# Minibinder variants against an Enterococcus nucleotidyltransferase family protein

The target was a nucleotidyltransferase family protein from Enterococcus.

Target sequence: MIYSIEEIQSVIKPVCEAYRIREVYLFGSYARGEADEQSDLDFVVDTVDSKIVSLLDKMAFKNQLENLLDKEIDVILKSSLDNPSNRKRNPFFLKNIQEDMKVIYGAERQVFVN

Starting binder: SEERERIKQELMDEIVGLLEDNPDLKFDPDDPIADLKGRTAEELRAIFSKMTIRELVFLKQDVIDEIESQ

The predicted pose of the binder on its target:
């Protein structure tokens, strides 16, 4: 199945609210409008002040979304993306993610629609 | 598939080794990766097996960053 961004937003919203997530960004093929039936979903998640306080919490959040969307999901922490050492060691990898990133959930912020 | 699994196993081994080589490593307690502290290799591998290769690459970098910052 190939989801629209609006369908993704609708599915993740109640889960993000339950975990008190600050923001979620979409990246990868879905963000670029290039997704096919086999495409995974790729998220960057800002977990500051959220209920995600351990890796087990992150994995529970990820697993809940995988069950709802029936797709393999990458969940990358925004803190990991913003780490200066990652910019130094993996410049092309980070650049691709940052160029793709679209906000699709924000607790008090504008979200991407269309 | 066998190659992807081998790469994942190598990443997991690397992260476990970094943590074992740095037993006094301190994490920001508000960082979800602080959960790695004090776990056995068996517990760590159980957690890592549920992660993707991309997630493990970022985790490895986070661990290296903490080592280098201390």
């Amino acid at each position: 199945m190939i989801y629209s961004i609006e369908e993704i937003q609708s599915v993740i919203k109640p889960v993000c609210e339950a975990y008190r997530i600050r923001e979620v960004y979409l990246f990868g093929s879905y963000a670029r409008g290039e997704a096919d039936e086999q495409s995974d979903l790729d998220f960057v998640v800002d977990t500051v002040d959220s209920k995600i306080v351990s890796l087990l919490d992150k994995m529970a959040f990820k697993n809940q979304l995988e069950n709802l969307l029936d797709k393999e999901i990458d969940v990358i922490l925004k803190s990991s993306l913003d780490n200066p050492s990652n910019r130094k060691r993996n410049p092309f990898f980070l650049k691709n993610i940052q160029e793709d990133m679209k906000v699709i959930y924000g607790a008090e912020r504008q979200v991407f629609v269309n | 598939s066998e190659e992807r699994e081998r790469i994942k196993q190598e990443l997991m081994d690397e992260i476990v080794g970094l943590l074992e080589d740095n037993p006094d490593l301190k994490f920001d307690p508000d960082d979800p990766i602080a959960d790695l502290k004090g776990r056995t290799a068996e517990e760590l591998r159980a957690i890592f097996s549920k992660m993707t290769i991309r997630e493990l690459v970022f985790l490895k970098q986070d661990v290296i960053d903490e080592i280098e910052s201390q």

Every structure and binding outcome here was computed from a model of the complex, and none was measured.

## Trial 1

The edit was arginine 54 to lysine, in binder helix 4, where arginine touched target Phe27 and Ile76 and formed salt bridges with Asp42 and Asp74. The calculation favored lysine, which entered the baseline. It kept both bridges and the Phe27 contact, so a smaller cation apparently sufficed for this acidic patch.

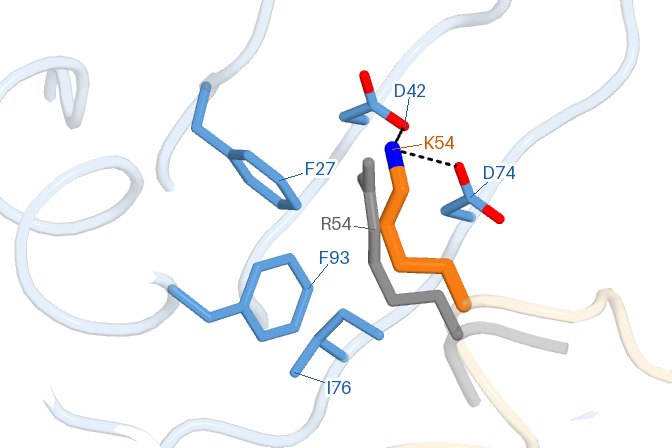
Arginine 54 (gray) to lysine (orange), with target Phe27, Asp42 and Asp74 in blue. In every panel, a dashed line is a polar contact in that particular model; some don't hold up in repeat predictions, and the text doesn't count them.

## Trial 2

Phenylalanine 58 to leucine came with aspartate 65 to asparagine, both in helix 4. The ring lay against target Ile76, Ser80, Leu81, Phe93 and Ile97, while the aspartate hydrogen-bonded to Asn83 and Ser85. The pair was disfavored. Leucine reached only target Ile76 and Phe93, and asparagine touched Ser85 and bonded to Asn86. Poorer hydrophobic packing may have contributed.

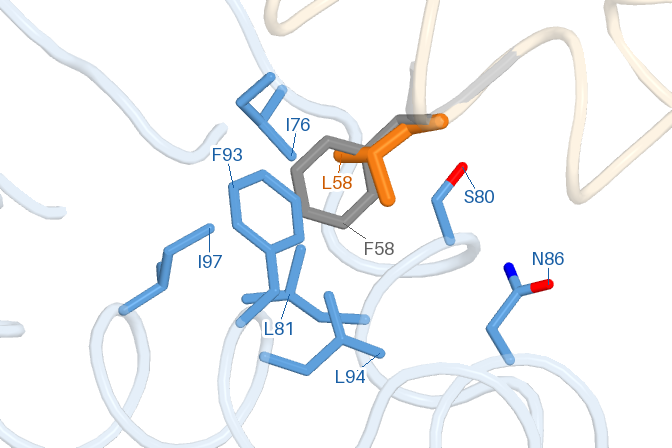
Phenylalanine 58 to leucine, with target Ile76, Leu81, Phe93 and Ile97.

## Trial 3

Leucine 59 to alanine shortened a helix 4 residue with no consistent target partner. The calculation disfavored it. Alanine found no partner either, and binder Asp62 lost its packing against target Ser80. Leucine may have helped seat the helix.

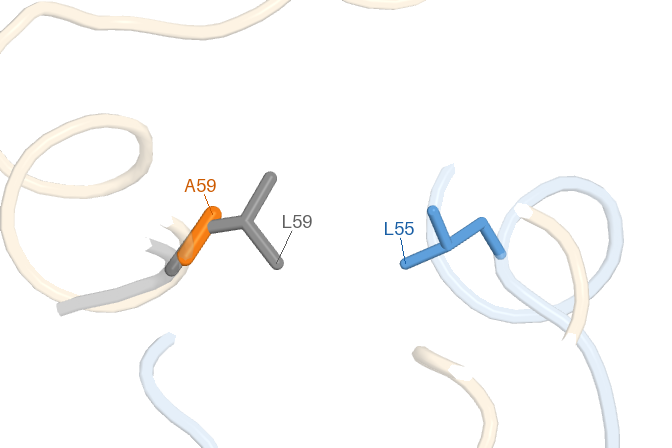
Leucine 59 to alanine, with target Leu55.

## Trial 4

Phenylalanine 58 to leucine was tried alone, replacing the ring among target Ile76, Ser80, Leu81, Phe93 and Ile97. It was strongly disfavored. Only the Ile76 and Phe93 contacts survived, suggesting that on this baseline leucine underfilled the pocket.

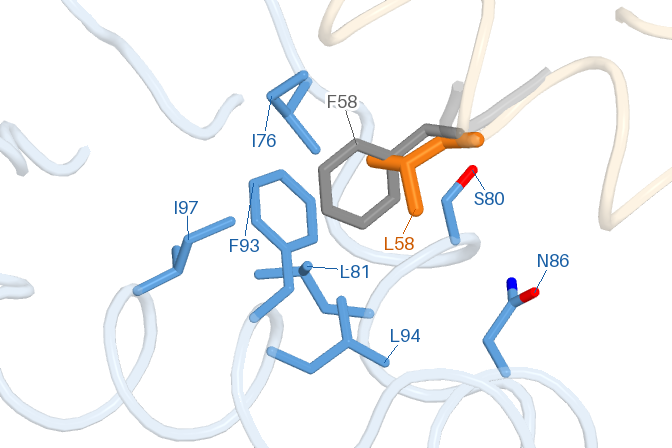
Phenylalanine 58 to leucine, with target Ile76, Ser80 and Phe93.

## Trial 5

Glutamate 55 to tyrosine replaced a helix 4 carboxylate that paired with target Lys62 and hydrogen-bonded to the Val75 backbone, though it lay near the like-charged Asp74. The calculation strongly disfavored the edit. The binder could not be placed reliably, perhaps because a bulky neutral ring could not supply those polar anchors.

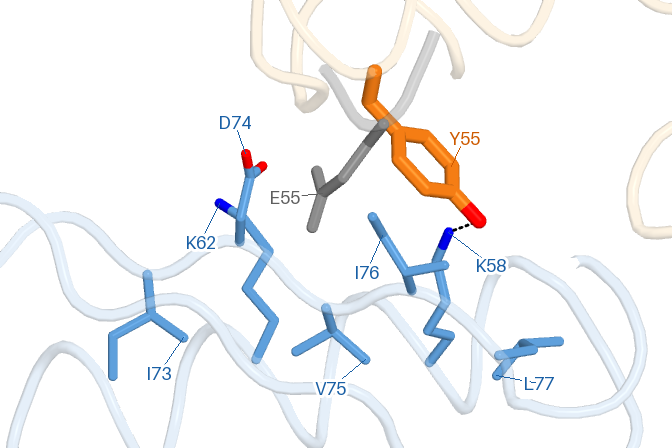
Glutamate 55 to tyrosine, with target Lys58, Lys62, Asp74 and Val75.

## Trial 6

Glutamine 61 to glycine removed a helix 4 side chain that only grazed target Asn83, Asn86 and Asn90. This was favored and carried forward. Glycine itself made little contact, but binder Asp62 and the Phe58 backbone gained hydrogen bonds to target Asn86, and binder Ile64 met target Arg89. Losing the side chain probably let the helix settle closer.

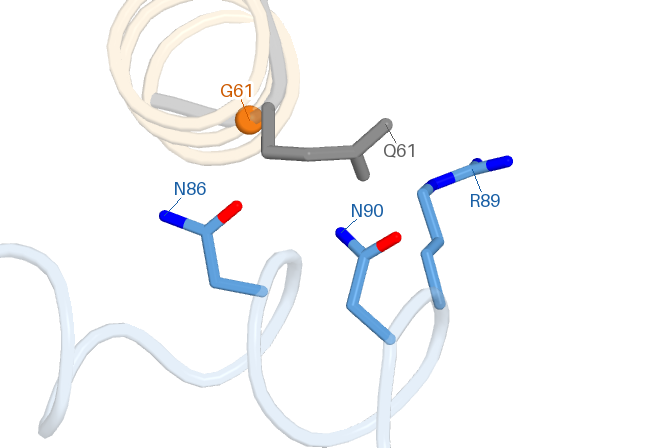
Glutamine 61 to glycine, with target Asn86, Arg89 and Asn90.

## Trial 7

Glutamate 55 to leucine was combined with aspartate 65 to arginine. The glutamate bridged target Lys58 and Lys62 and bonded to the Val75 backbone; the aspartate engaged Asn83 and Ser85. The calculation strongly disfavored the pair and gave no trustworthy arrangement. Losing the glutamate's anchors would fit trial 5, but the arginine's share could not be separated.

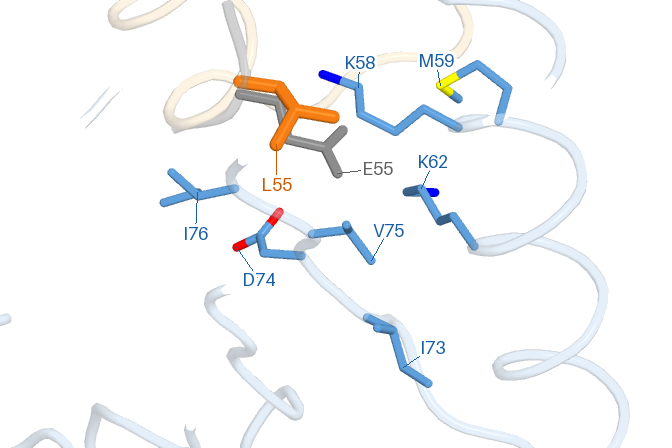
Glutamate 55 to leucine, with target Lys58, Lys62 and Val75.

## Trial 8

Aspartate 65 to asparagine, now alone, neutralized a residue that touched target Asn83 and hydrogen-bonded to Ser85. Favored by the calculation, it joined the baseline. Asparagine rested against both residues without those bonds, while the binder's Gly61 backbone gained one to target Ser85. A neutral amide may have better suited this polar, uncharged surface.

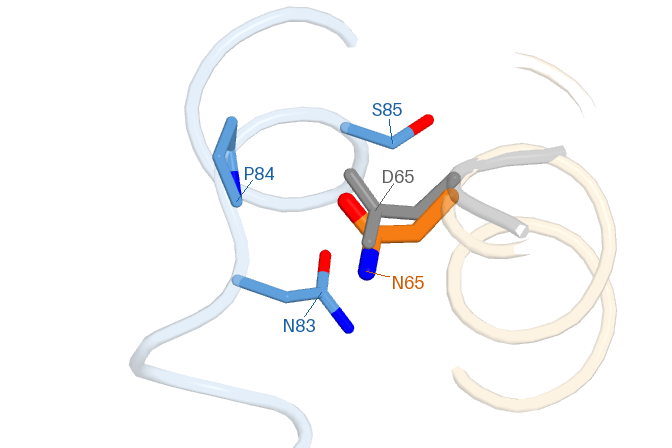
Aspartate 65 to asparagine, with target Asn83, Pro84 and Ser85.

## Trial 9

Valine 57 to leucine enlarged a helix 4 side chain lying against target Phe93. The calculation was indifferent, and valine stayed. Leucine left Phe93 and merely brushed target Asn86 and Asn90, so the original contact seemed dispensable.

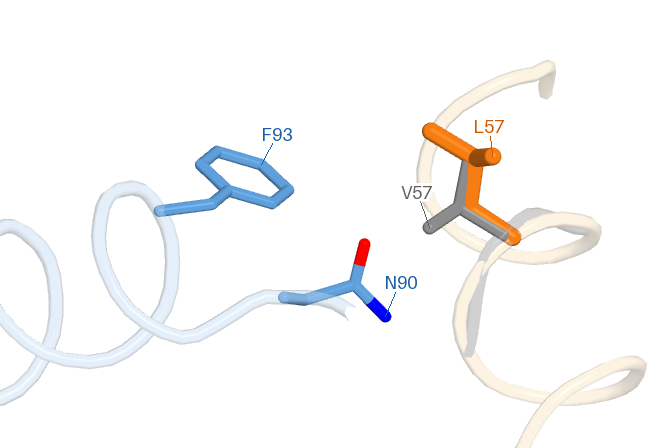
Valine 57 to leucine, with target Asn90 and Phe93.

## Trial 10

Leucine 36 to glutamine altered a helix 2 residue that leaned on target Leu55. The edit was disfavored. Glutamine still reached Leu55, but a polar amide was presumably a poorer partner for that hydrocarbon side chain.

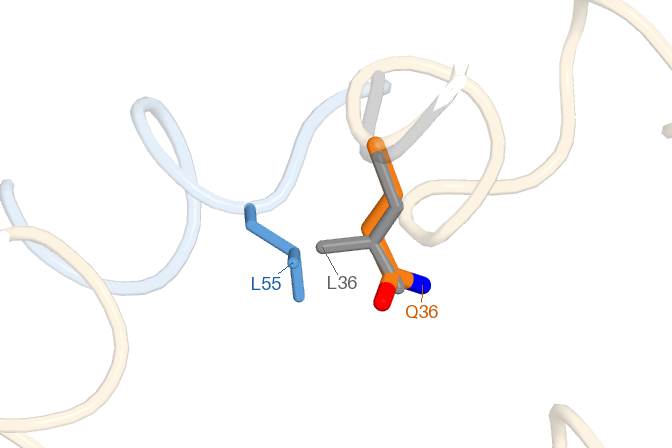
Leucine 36 to glutamine, with target Leu55.

## Trial 11

Aspartate 35 to serine, in helix 2, accompanied phenylalanine 58 to leucine. The aspartate touched target Ser54 and bonded to the Leu55 and Leu56 backbone; the ring filled the pocket lined by Ile76, Leu81, Phe93, Leu94 and Ile97. The calculation favored the pair, and both entered the baseline.

Serine kept the Ser54 contact and Leu55 bond, while binder Pro32 and Glu55 gained packing against target Val53 and Val75, respectively. Leucine held target Ile76, Ser80, Asn86 and Phe93 but lost Leu81, Leu94 and Ile97. Given trial 4, either serine compensated or the intervening edits at 61 and 65 had made leucine acceptable; no variant separated these explanations.

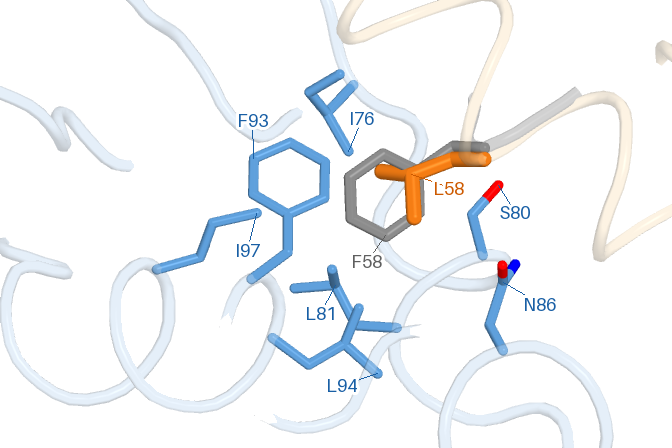
Phenylalanine 58 to leucine, with target Ile76, Ser80, Asn86 and Phe93.

## Trial 12

Isoleucine 33 to glutamate put a charge on a helix 2 position that only skimmed target Leu55. It was disfavored. Glutamate had no lasting partner, and binder Pro32 lost its packing against target Val53 and Ser54 and its backbone bond to Leu55. The cost probably came from disturbing that neighbor.

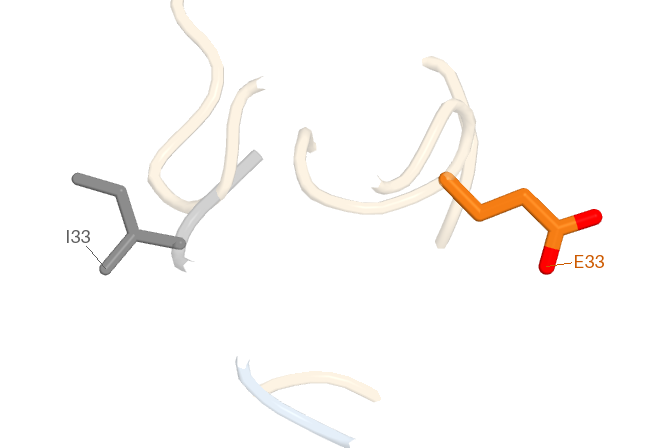
Isoleucine 33 to glutamate, with the old binder superimposed on the new pose.

## Trial 13

Isoleucine 47 to asparagine changed a helix 3 residue at the fringe of target Leu56 and Met59. Neither version was preferred, so isoleucine remained. Asparagine only grazed Leu56, consistent with a peripheral position.

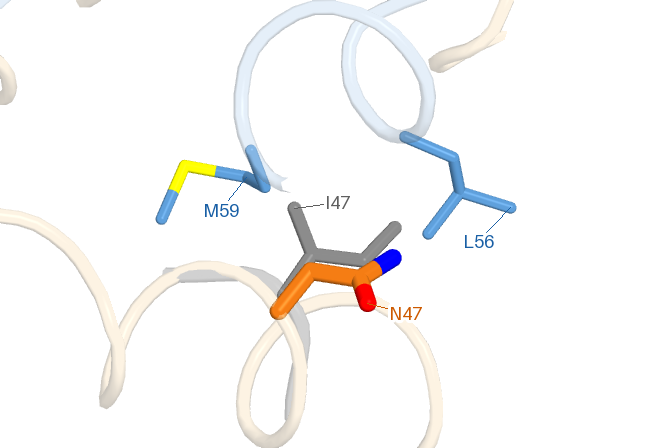
Isoleucine 47 to asparagine, with target Leu56 and Met59.

## Trial 14

Glutamate 68 to tryptophan came near the end of helix 4, where glutamate scarcely reached target Ser85 and Arg89. The result was a tie, and the baseline stood. Tryptophan lay against target Pro84, Ser85 and Lys88, but this surface was perhaps too exposed to reward extra packing.

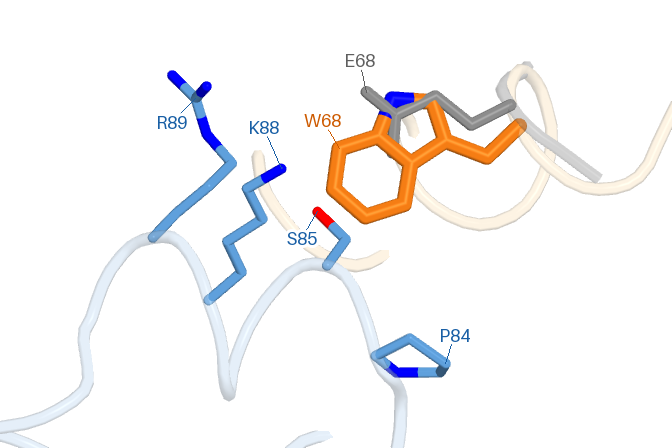
Glutamate 68 to tryptophan, with target Pro84, Ser85, Lys88 and Arg89.

## Trial 15

Leucine 58 to tyrosine was paired with glutamate 68 to leucine. The former residue contacted target Ile76, Ser80, Asn86 and Phe93; the latter skirted Ser85 and Arg89. The calculation disfavored the combination. Tyrosine gained target Leu81, but both it and binder Lys54 lost target Phe93, while the new leucine hardly met Ser85. The hydroxyl may have fitted the pocket poorly, though neither edit was tested alone.

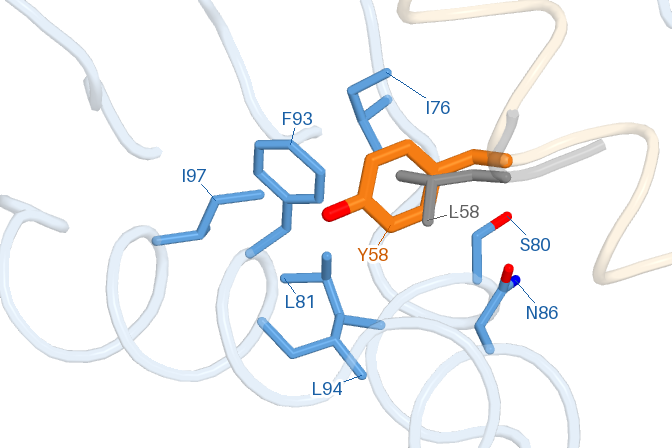
Leucine 58 to tyrosine, with target Ile76, Leu81 and Phe93.

## Trial 16

Asparagine 65 to aspartate returned a charge to the residue lying against target Asn83 and Ser85. This reversal was disfavored. Aspartate kept the Asn83 contact and bonded to Ser85 through its own backbone, yet the neutral amide again seemed the better match.

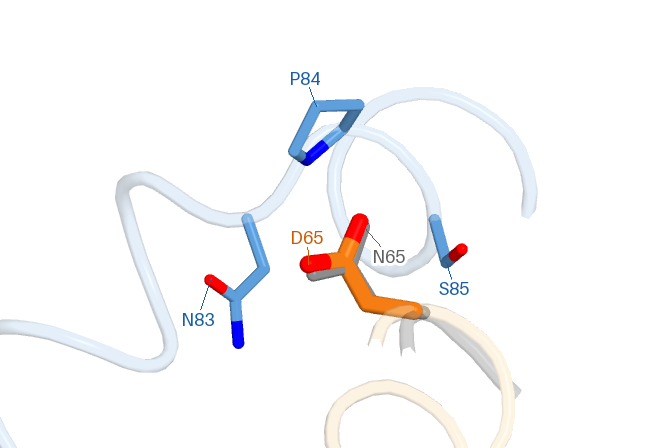
Asparagine 65 to aspartate, with target Asn83, Pro84 and Ser85.

## Trial 17

Arginine 39 to valine altered a binder loop residue in glancing contact with target Leu56. It was neither favored nor disfavored, and arginine stayed. Valine made no persistent contact, suggesting that this position contributed little.

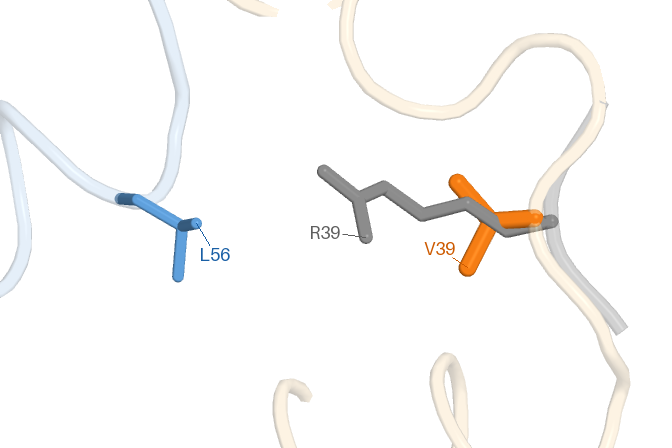
Arginine 39 to valine, with target Leu56.

## Trial 18

Glycine 61 to histidine added a ring where helix 4 lightly met target Asn83, Ser85 and Asn86. The calculation strongly disfavored it. Histidine touched target Arg89 and bonded to Asn90, but binder Leu58 lost its packing and backbone bond with target Asn86, and binder Asp62 lost its bond to target Asn83. The bulk likely propped the helix away.

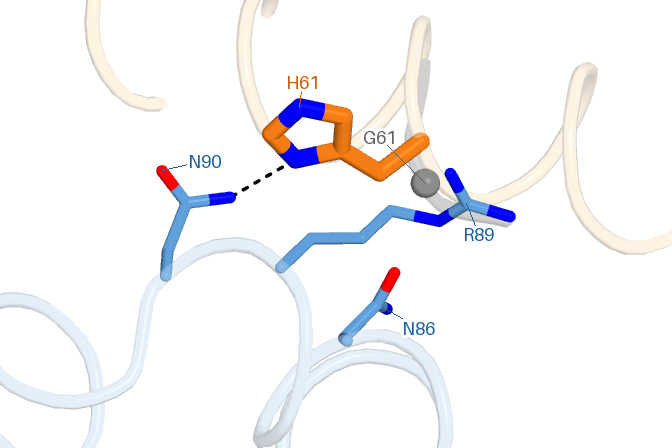
Glycine 61 to histidine, with target Asn86, Arg89 and Asn90.

## The best design and what the predictions favor

The best design came from trial 11 and was strongly favored over the start. It carried aspartate 35 to serine, arginine 54 to lysine, phenylalanine 58 to leucine, glutamine 61 to glycine and aspartate 65 to asparagine.

Final binder: SEERERIKQELMDEIVGLLEDNPDLKFDPDDPIASLKGRTAEELRAIFSKMTIKELVLLKGDVINEIESQ

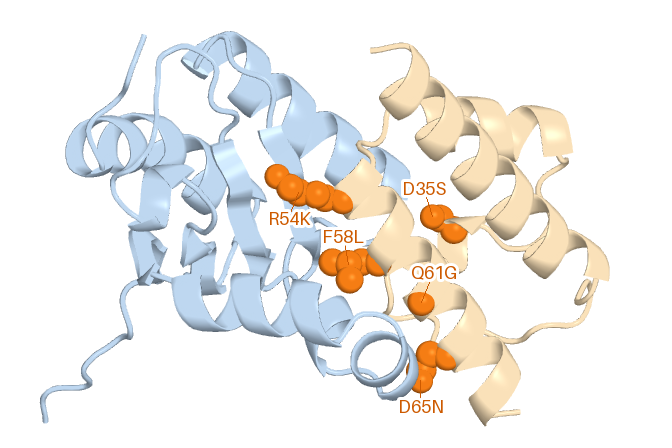
The final complex, with the target pale blue, the binder pale orange and side chains differing from the start as orange spheres.

The predictions favored an interface carried mainly by helix 4, with complementary charges at one end: binder Lys54 against target Asp42 and Asp74, and binder Glu55 against target Lys58, Lys62 and the Val75 backbone. Binder position 58 suited a hydrophobic side chain against target Ile76 and Phe93, although leucine was favored only alongside binder Ser35, Gly61 and Asn65. Farther along, glycine at 61 apparently left room for binder Asp62 to bond with target Ser80, Asn83 and Asn86, and a neutral amide was preferred at 65. In helix 2, binder Pro32 and Ser35 held the backbone of target Leu55, and a nonpolar residue at binder position 36 suited its side chain.

The predictions argued against replacing binder Glu55, adding bulk at 61, trimming Leu59, making 36 polar, or placing an acid at 33 or 65. Single edits at binder positions 39, 47, 57 and 68 left predicted binding essentially unchanged.